The surface covered by this antibody Fv on its target, a bacterial acyl carrier protein, comprised a helical face and the loop that follows it. Both mix hydrophobic side chains with acidic ones.

Target sequence: MERLLEIVNDMFEESGRQPIDSLENSMHLRDDLNMDSLMLAELTVRIEAEYEVDIFENGIVQTIGEIISRIEGK

Starting Fv: VH: EVQLVQSGAEVKKPGSSVKVSCKASGGFIIYIDISWVRQAPGQGLEWMGAISAIKGRLNYAQKFQGRVTITADESTSTAYMELSSLRSEDTAVYYCARGIIADFYFDYWGQGTLVTVSS VL: NFMLTQPHSVSESPGKTVTISCTRSSGSDKKYYFQWYQQRPGSAPTTVIYEDTKRPSGVPDRFSGSIDSSSNSASLTISGLKTEDEADYYCQSGPSRFSDLVFGGGTKLTVL

All structures and changes in binding described here were predicted by a computational model, and none was observed experimentally. Residues are numbered sequentially along each chain, without an antibody numbering scheme. Each design was made from the best one so far, called the parent, and a higher rank means better predicted binding.

In the starting complex, heavy-chain Tyr31 lay against target Ala41, Glu42 and Val45, while heavy-chain Lys55 and Arg57 paired with an acidic patch formed by target Glu48, Asp54 and Glu57. CDR-H3 reached from target Arg30 and Ser37 across to target Phe56 and Ile60, where the light chain also made contact.

The first design carried heavy-chain p.Asp103Asn, at a CDR-H3 aspartate that formed a salt bridge with target Arg30 and a hydrogen bond with target Ser37. It ranked about level with the parent and was not retained. Asparagine kept the hydrogen bond but lost the salt bridge, and heavy-chain Ile54 and Ile101 gained contact with target Glu48 and Thr44, respectively. A neutral side chain of similar size thus appeared tolerable.

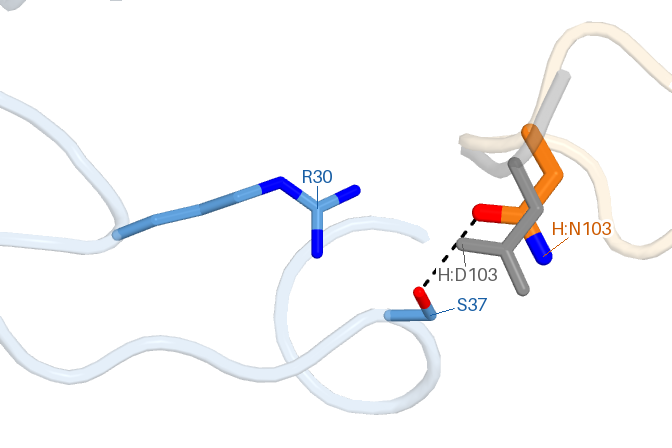
Heavy-chain p.Asp103Asn beside target Arg30 and Ser37, with the old side chain in gray, the new one in orange and target residues in blue. The close-ups each come from a single predicted structure, whose polar contacts are dashed; only those that persist from model to model count as bonds in the text.

The second design combined heavy-chain p.Asp103Ile and p.Phe104Tyr with light-chain p.Ser96Thr. The aspartate had engaged target Arg30 and Ser37, the phenylalanine had rested on target Ile60, and the serine had grazed target Phe56 and Glu57. The ranking was essentially unchanged, and the parent stayed. The complex could not be modelled reliably, so the individual mutations could not be interpreted.

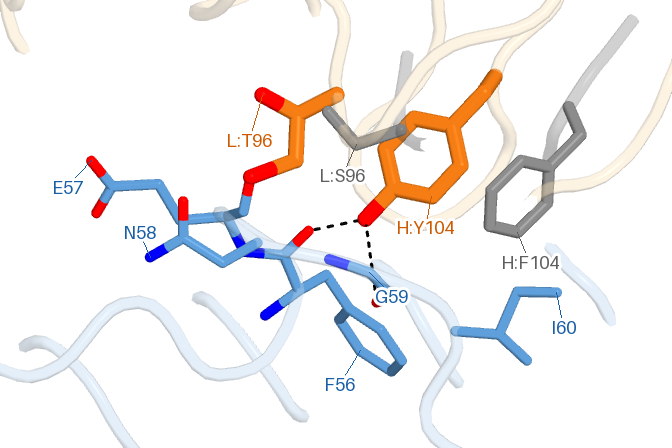
Light-chain p.Ser96Thr and heavy-chain p.Phe104Tyr with target residues Phe56 to Ile60.

Heavy-chain p.Phe104Tyr was then made alone, adding a hydroxyl to the ring that rested on target Ile60. This design ranked higher and became the parent. Tyrosine preserved that contact and formed hydrogen bonds to the backbone of target Gly59 and Val61. Heavy-chain Ile101 also met target Thr44, and light-chain Pro95 met target Asn58. Loops often leave backbone polar groups available, which probably explained the value of a ring able to both pack and hydrogen-bond.

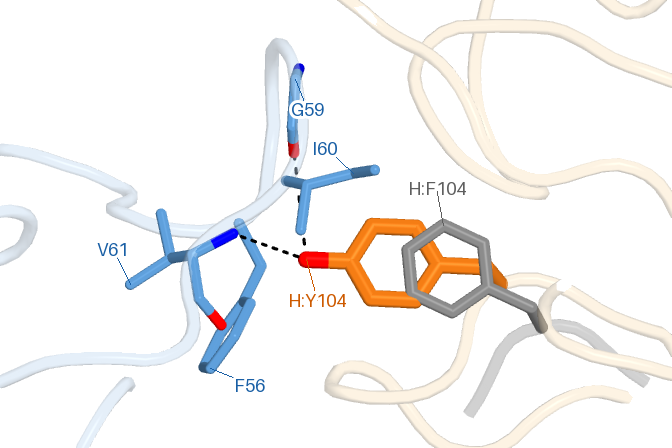
Heavy-chain p.Phe104Tyr with target Phe56, Gly59, Ile60 and Val61.

Heavy-chain p.Ile100Asp replaced a CDR-H3 side chain that sat against target Ser37 and Leu38. The design ranked lower. Aspartate only brushed target Ser37 and no longer reached the leucine. The likely cost was lost hydrophobic contact, perhaps compounded by adding negative charge near an acidic protein.

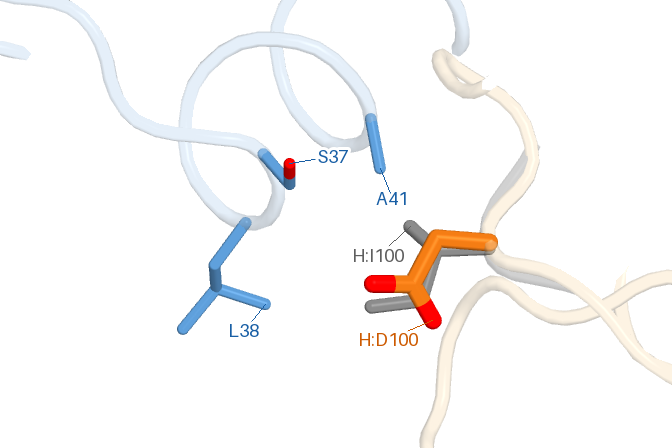
Heavy-chain p.Ile100Asp with target Ser37, Leu38 and Ala41.

In CDR-L1, light-chain p.Tyr33Asn altered a residue that covered target Ile60 and hydrogen-bonded to target Gln62. A lower rank resulted. Asparagine still touched the isoleucine but lost the hydrogen bond, presumably because it was too short. Light-chain Tyr32 and Pro95 also lost their contacts with target Gly59 and Asn58, and a new salt bridge from light-chain Arg97 to target Asp54 evidently did not compensate.

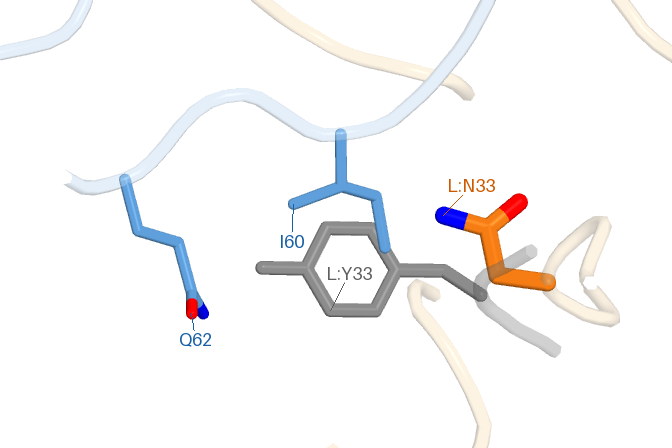
Light-chain p.Tyr33Asn with target Ile60 and Gln62.

Light-chain p.Ser96Ile enlarged the CDR-L3 serine that grazed target Phe56 and Glu57. The design ranked alongside the parent, which was kept. Isoleucine found no stable contact. Heavy-chain Ile101 and Ala102 gained contact with target Ala41, heavy-chain Tyr104 traded its hydrogen bond to target Gly59 for packing against target Phe56, and light-chain Pro95 left target Asn58. These shifts may have cancelled out.

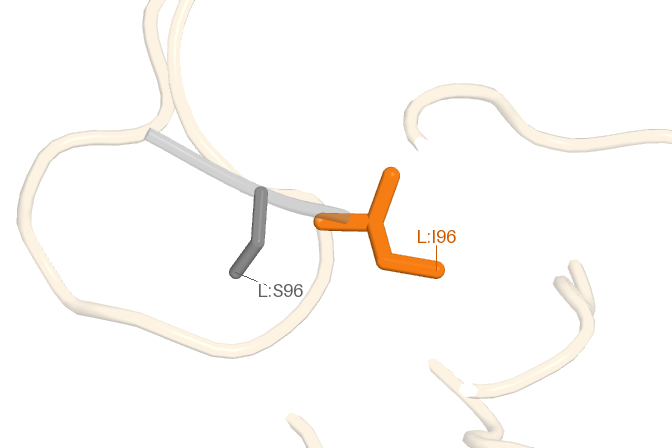
Light-chain p.Ser96Ile, with the old binder laid onto the new pose and no target residue near enough to draw.

Light-chain p.Tyr32Ser removed a CDR-L1 ring that lay over target Gly59. The rank hardly moved, and the mutation was not carried forward. Serine made only glancing contact with target Ile60, and heavy-chain Tyr104 lost its hydrogen bond to target Gly59. Neither the ring nor that bond seemed essential.

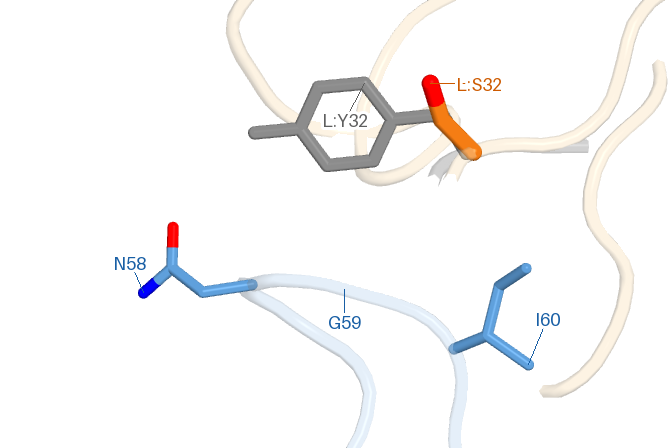
Light-chain p.Tyr32Ser with target Asn58, Gly59 and Ile60.

Heavy-chain p.Ile54Lys placed a positive charge at a CDR-H2 position with no consistent target contact. It ranked about equal to the parent and was set aside. Lysine likewise found no partner, suggesting that charge alone offered little here. Elsewhere, heavy-chain Ile30 and Ile101 met target Leu38 and Ala41, while heavy-chain Lys55 stopped packing against target Glu48.

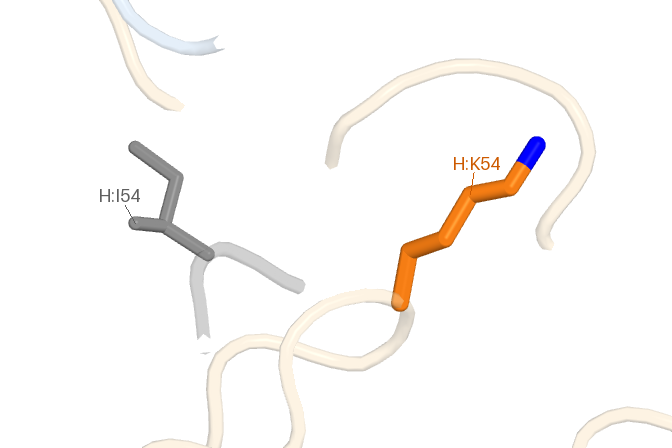
Heavy-chain p.Ile54Lys, with the old binder superposed on the new pose and no target residue within drawing range.

The next design combined heavy-chain p.Asp33Arg and p.Lys55Leu with light-chain p.Lys31Asn. Heavy-chain Asp33, in CDR-H1, had no stable contact, heavy-chain Lys55 packed and formed a salt bridge with target Glu48, and light-chain Lys31 skimmed target Ile60. The combination ranked higher, and all three mutations passed into the new parent. The arginine had no stable partner, the leucine lightly touched target Val45 and Glu48, and the asparagine skimmed target Ile60. Heavy-chain Ile101 and Ala102 gained contact with target Ala41. Heavy-chain Tyr104 bonded to the backbone of target Phe56 while losing its packing with target Ile60 and its bond to target Val61, and light-chain Pro95 left target Asn58. The contacts did not clearly explain the gain, and no single mutation could be credited.

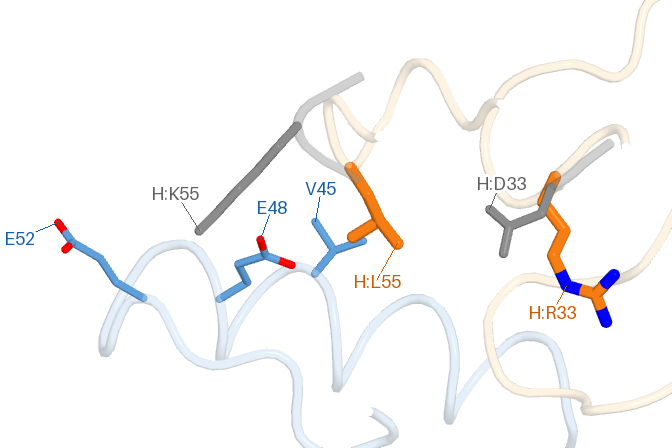
Heavy-chain p.Lys55Leu and p.Asp33Arg with target Val45, Glu48 and Glu52.

Heavy-chain p.Ser52Ala, p.Gly99Ser and p.Asp103Glu were introduced together. Of the old residues, only the aspartate consistently touched the target, at Arg30 and Ser37. This design ranked far lower. Glutamate kept both polar interactions and also pressed against target Ser37. Heavy-chain Leu55 gained packing with target Val45, but heavy-chain Ile100 left target Leu38 and heavy-chain Tyr104 lost its bond to target Phe56. Added bulk may have displaced CDR-H3, although this design could not show which mutation was responsible.

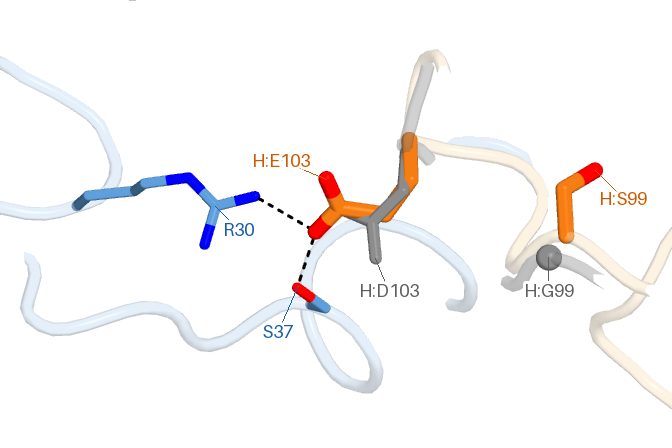
Heavy-chain p.Asp103Glu and p.Gly99Ser with target Arg30 and Ser37.

A related design joined heavy-chain p.Ile29Ser, in CDR-H1, to heavy-chain p.Ser52Ala and p.Asp103Glu. Again, only the aspartate had held a stable contact. The set ranked lower than the parent. Glutamate packed and hydrogen-bonded with target Ser37 but formed no salt bridge to target Arg30. New contacts from heavy-chain Leu55 to target Val45 and from heavy-chain Arg57 to target Glu48 were apparently insufficient compensation.

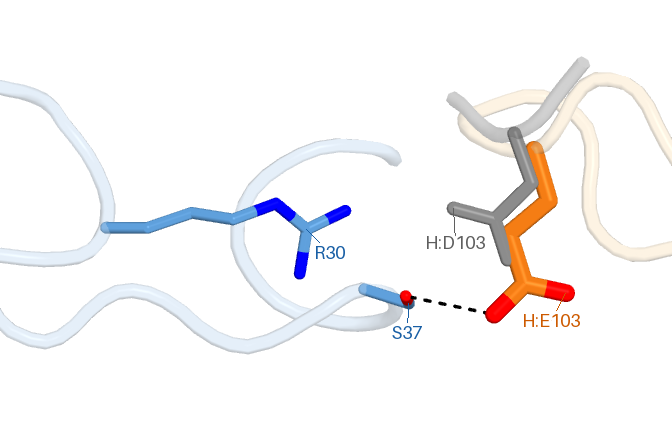
Heavy-chain p.Asp103Glu with target Arg30 and Ser37.

On its own, heavy-chain p.Asp103Glu lengthened the partner of target Arg30 and Ser37 by a methylene group. The result ranked far lower, so this mutation sufficed for a large predicted loss. The salt bridge disappeared, while glutamate hydrogen-bonded and packed with target Ser37. Asparagine had lost the same bridge without penalty in an earlier parent, and one glutamate design had fallen despite keeping it. Excess length was therefore a likelier cause than the missing bridge.

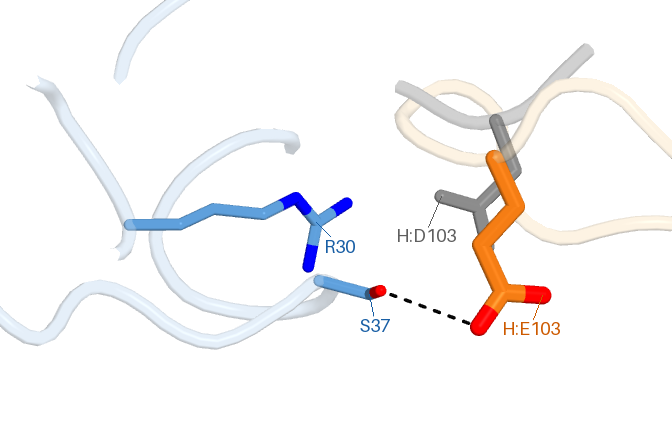
Target Arg30 and Ser37 around heavy-chain p.Asp103Glu.

Light-chain p.Asp100Pro changed a CDR-L3 residue that had no persistent contact with the target. It ranked lower. Proline also made no stable contact, while heavy-chain Tyr104 lost its bond to target Phe56 and heavy-chain Arg57 gained a salt bridge with target Glu48. The effect was probably indirect, since proline restricts the backbone and could have reshaped the loop.

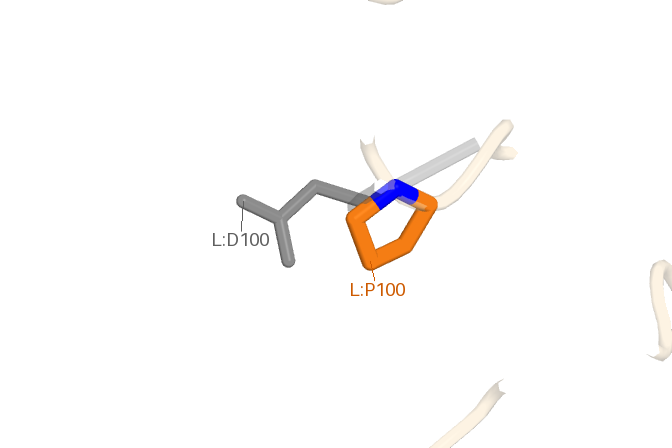
Light-chain p.Asp100Pro, with no target residue close enough to show.

Another design combined heavy-chain p.Asp103His with light-chain p.Tyr33Trp and p.Arg97Lys. The aspartate had engaged target Arg30 and Ser37, and the tyrosine target Ile60 and Gln62. The arginine had paired with target Asp54 and lain against target Phe56. The design ranked far lower, and no dependable binding orientation emerged. Larger rings at two contact sites might have fitted poorly, but the cause could not be assigned.

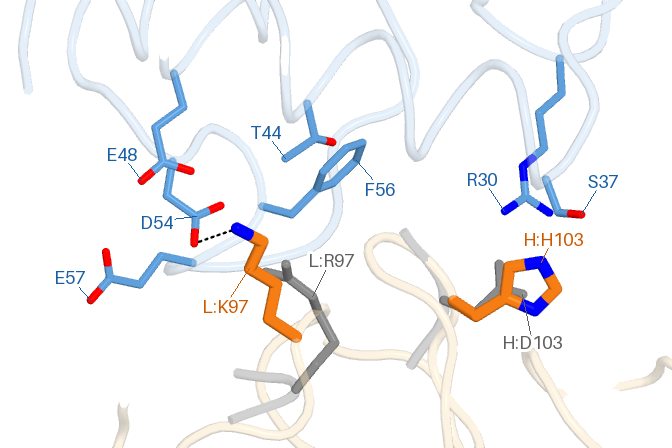
Light-chain p.Arg97Lys and heavy-chain p.Asp103His with target residues including Arg30, Ser37, Asp54 and Phe56.

Light-chain p.Arg97Ser shortened the same CDR-L3 side chain that contacted target Asp54 and Phe56. This design ranked far higher and became the parent. Serine made no stable contact, but heavy-chain Arg33 now formed a salt bridge with target Asp54, and heavy-chain Leu55 settled against target Val45 and Glu48. Heavy-chain Arg57 lost its bridge to target Asp54, heavy-chain Ala102 left target Ala41, and heavy-chain Tyr104 lost its bond to target Phe56. Removing one arginine plausibly relieved crowding of positive side chains around the same carboxylate and let the heavy chain seat better.

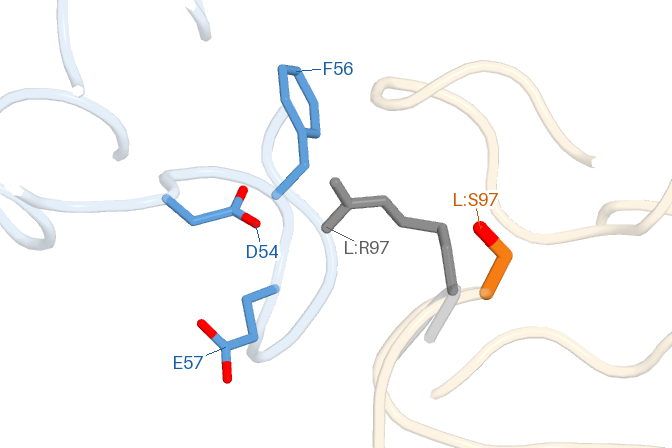
Light-chain p.Arg97Ser with target Asp54, Phe56 and Glu57.

Light-chain p.Pro95Val replaced a CDR-L3 proline that rested on target Asn58 and shared a backbone-to-backbone hydrogen bond with target Gly59. The mutant ranked lower. Valine kept the packing but lost the bond, suggesting that the proline ring had held the backbone in a suitable orientation.

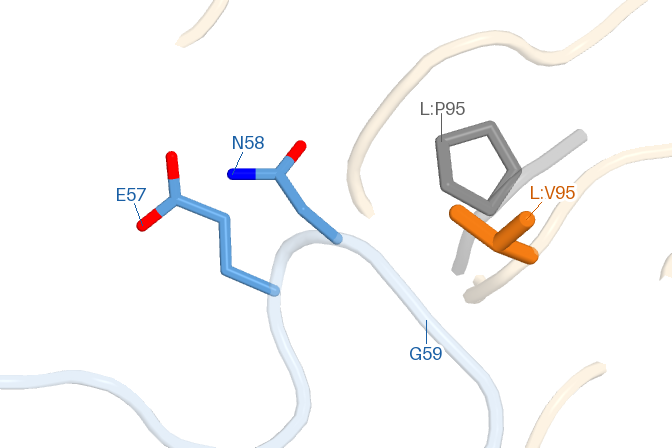
Light-chain p.Pro95Val with target Glu57, Asn58 and Gly59.

Heavy-chain p.Ala102Leu enlarged the CDR-H3 residue that touched target Leu40 and Phe56. It ranked far lower than the parent. The Fv could not be placed with confidence, so the new contacts were unknown. A site that accommodated a methyl group may have lacked room for leucine.

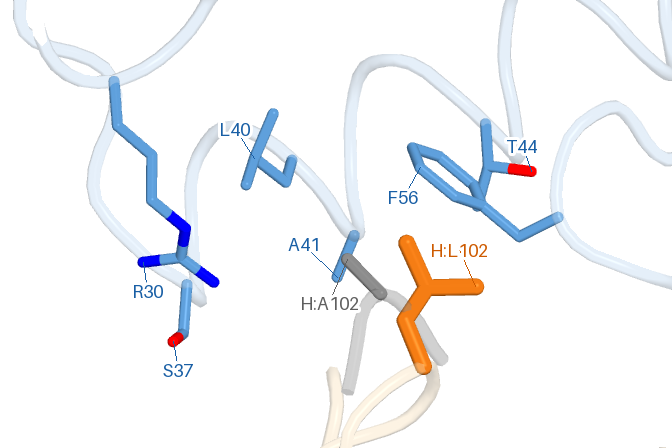
Heavy-chain p.Ala102Leu with target residues including Leu40, Ala41, Thr44 and Phe56.

The best design overall was the one produced by light-chain p.Arg97Ser, which also carried heavy-chain p.Asp33Arg, p.Lys55Leu and p.Phe104Tyr and light-chain p.Lys31Asn. It ranked far higher than the starting Fv, and its interface was predicted with confidence.

Final Fv: VH: EVQLVQSGAEVKKPGSSVKVSCKASGGFIIYIRISWVRQAPGQGLEWMGAISAILGRLNYAQKFQGRVTITADESTSTAYMELSSLRSEDTAVYYCARGIIADYYFDYWGQGTLVTVSS VL: NFMLTQPHSVSESPGKTVTISCTRSSGSDKNYYFQWYQQRPGSAPTTVIYEDTKRPSGVPDRFSGSIDSSSNSASLTISGLKTEDEADYYCQSGPSSFSDLVFGGGTKLTVL

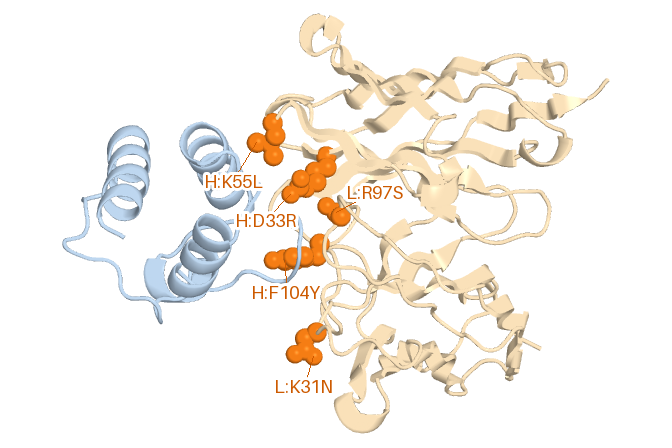
The final complex, with the target in pale blue, the binder in pale orange and side chains that differ from the start as orange spheres.

Taken together, the predictions favored a binder that met the helical face with closely fitted side chains. These were a hydrophobic heavy-chain Ile100 at target Leu38, a small heavy-chain Ala102 at target Leu40 and Phe56, and a short polar residue, aspartate or asparagine, at heavy-chain position 103 beside target Ser37. Heavy-chain Tyr31 also covered this face but was never varied. Along the target loop, the predictions favored tyrosines that both packed and hydrogen-bonded, at heavy-chain position 104 and light-chain position 33, together with a rigid light-chain Pro95. The acidic patch was best served by heavy-chain Arg33 and Arg57, with heavy-chain Leu55 alongside and a small residue at light-chain position 97. The predictions argued against extra bulk at heavy-chain position 102, glutamate at heavy-chain position 103, aspartate at heavy-chain position 100, proline at light-chain position 100, and an additional arginine competing for target Asp54.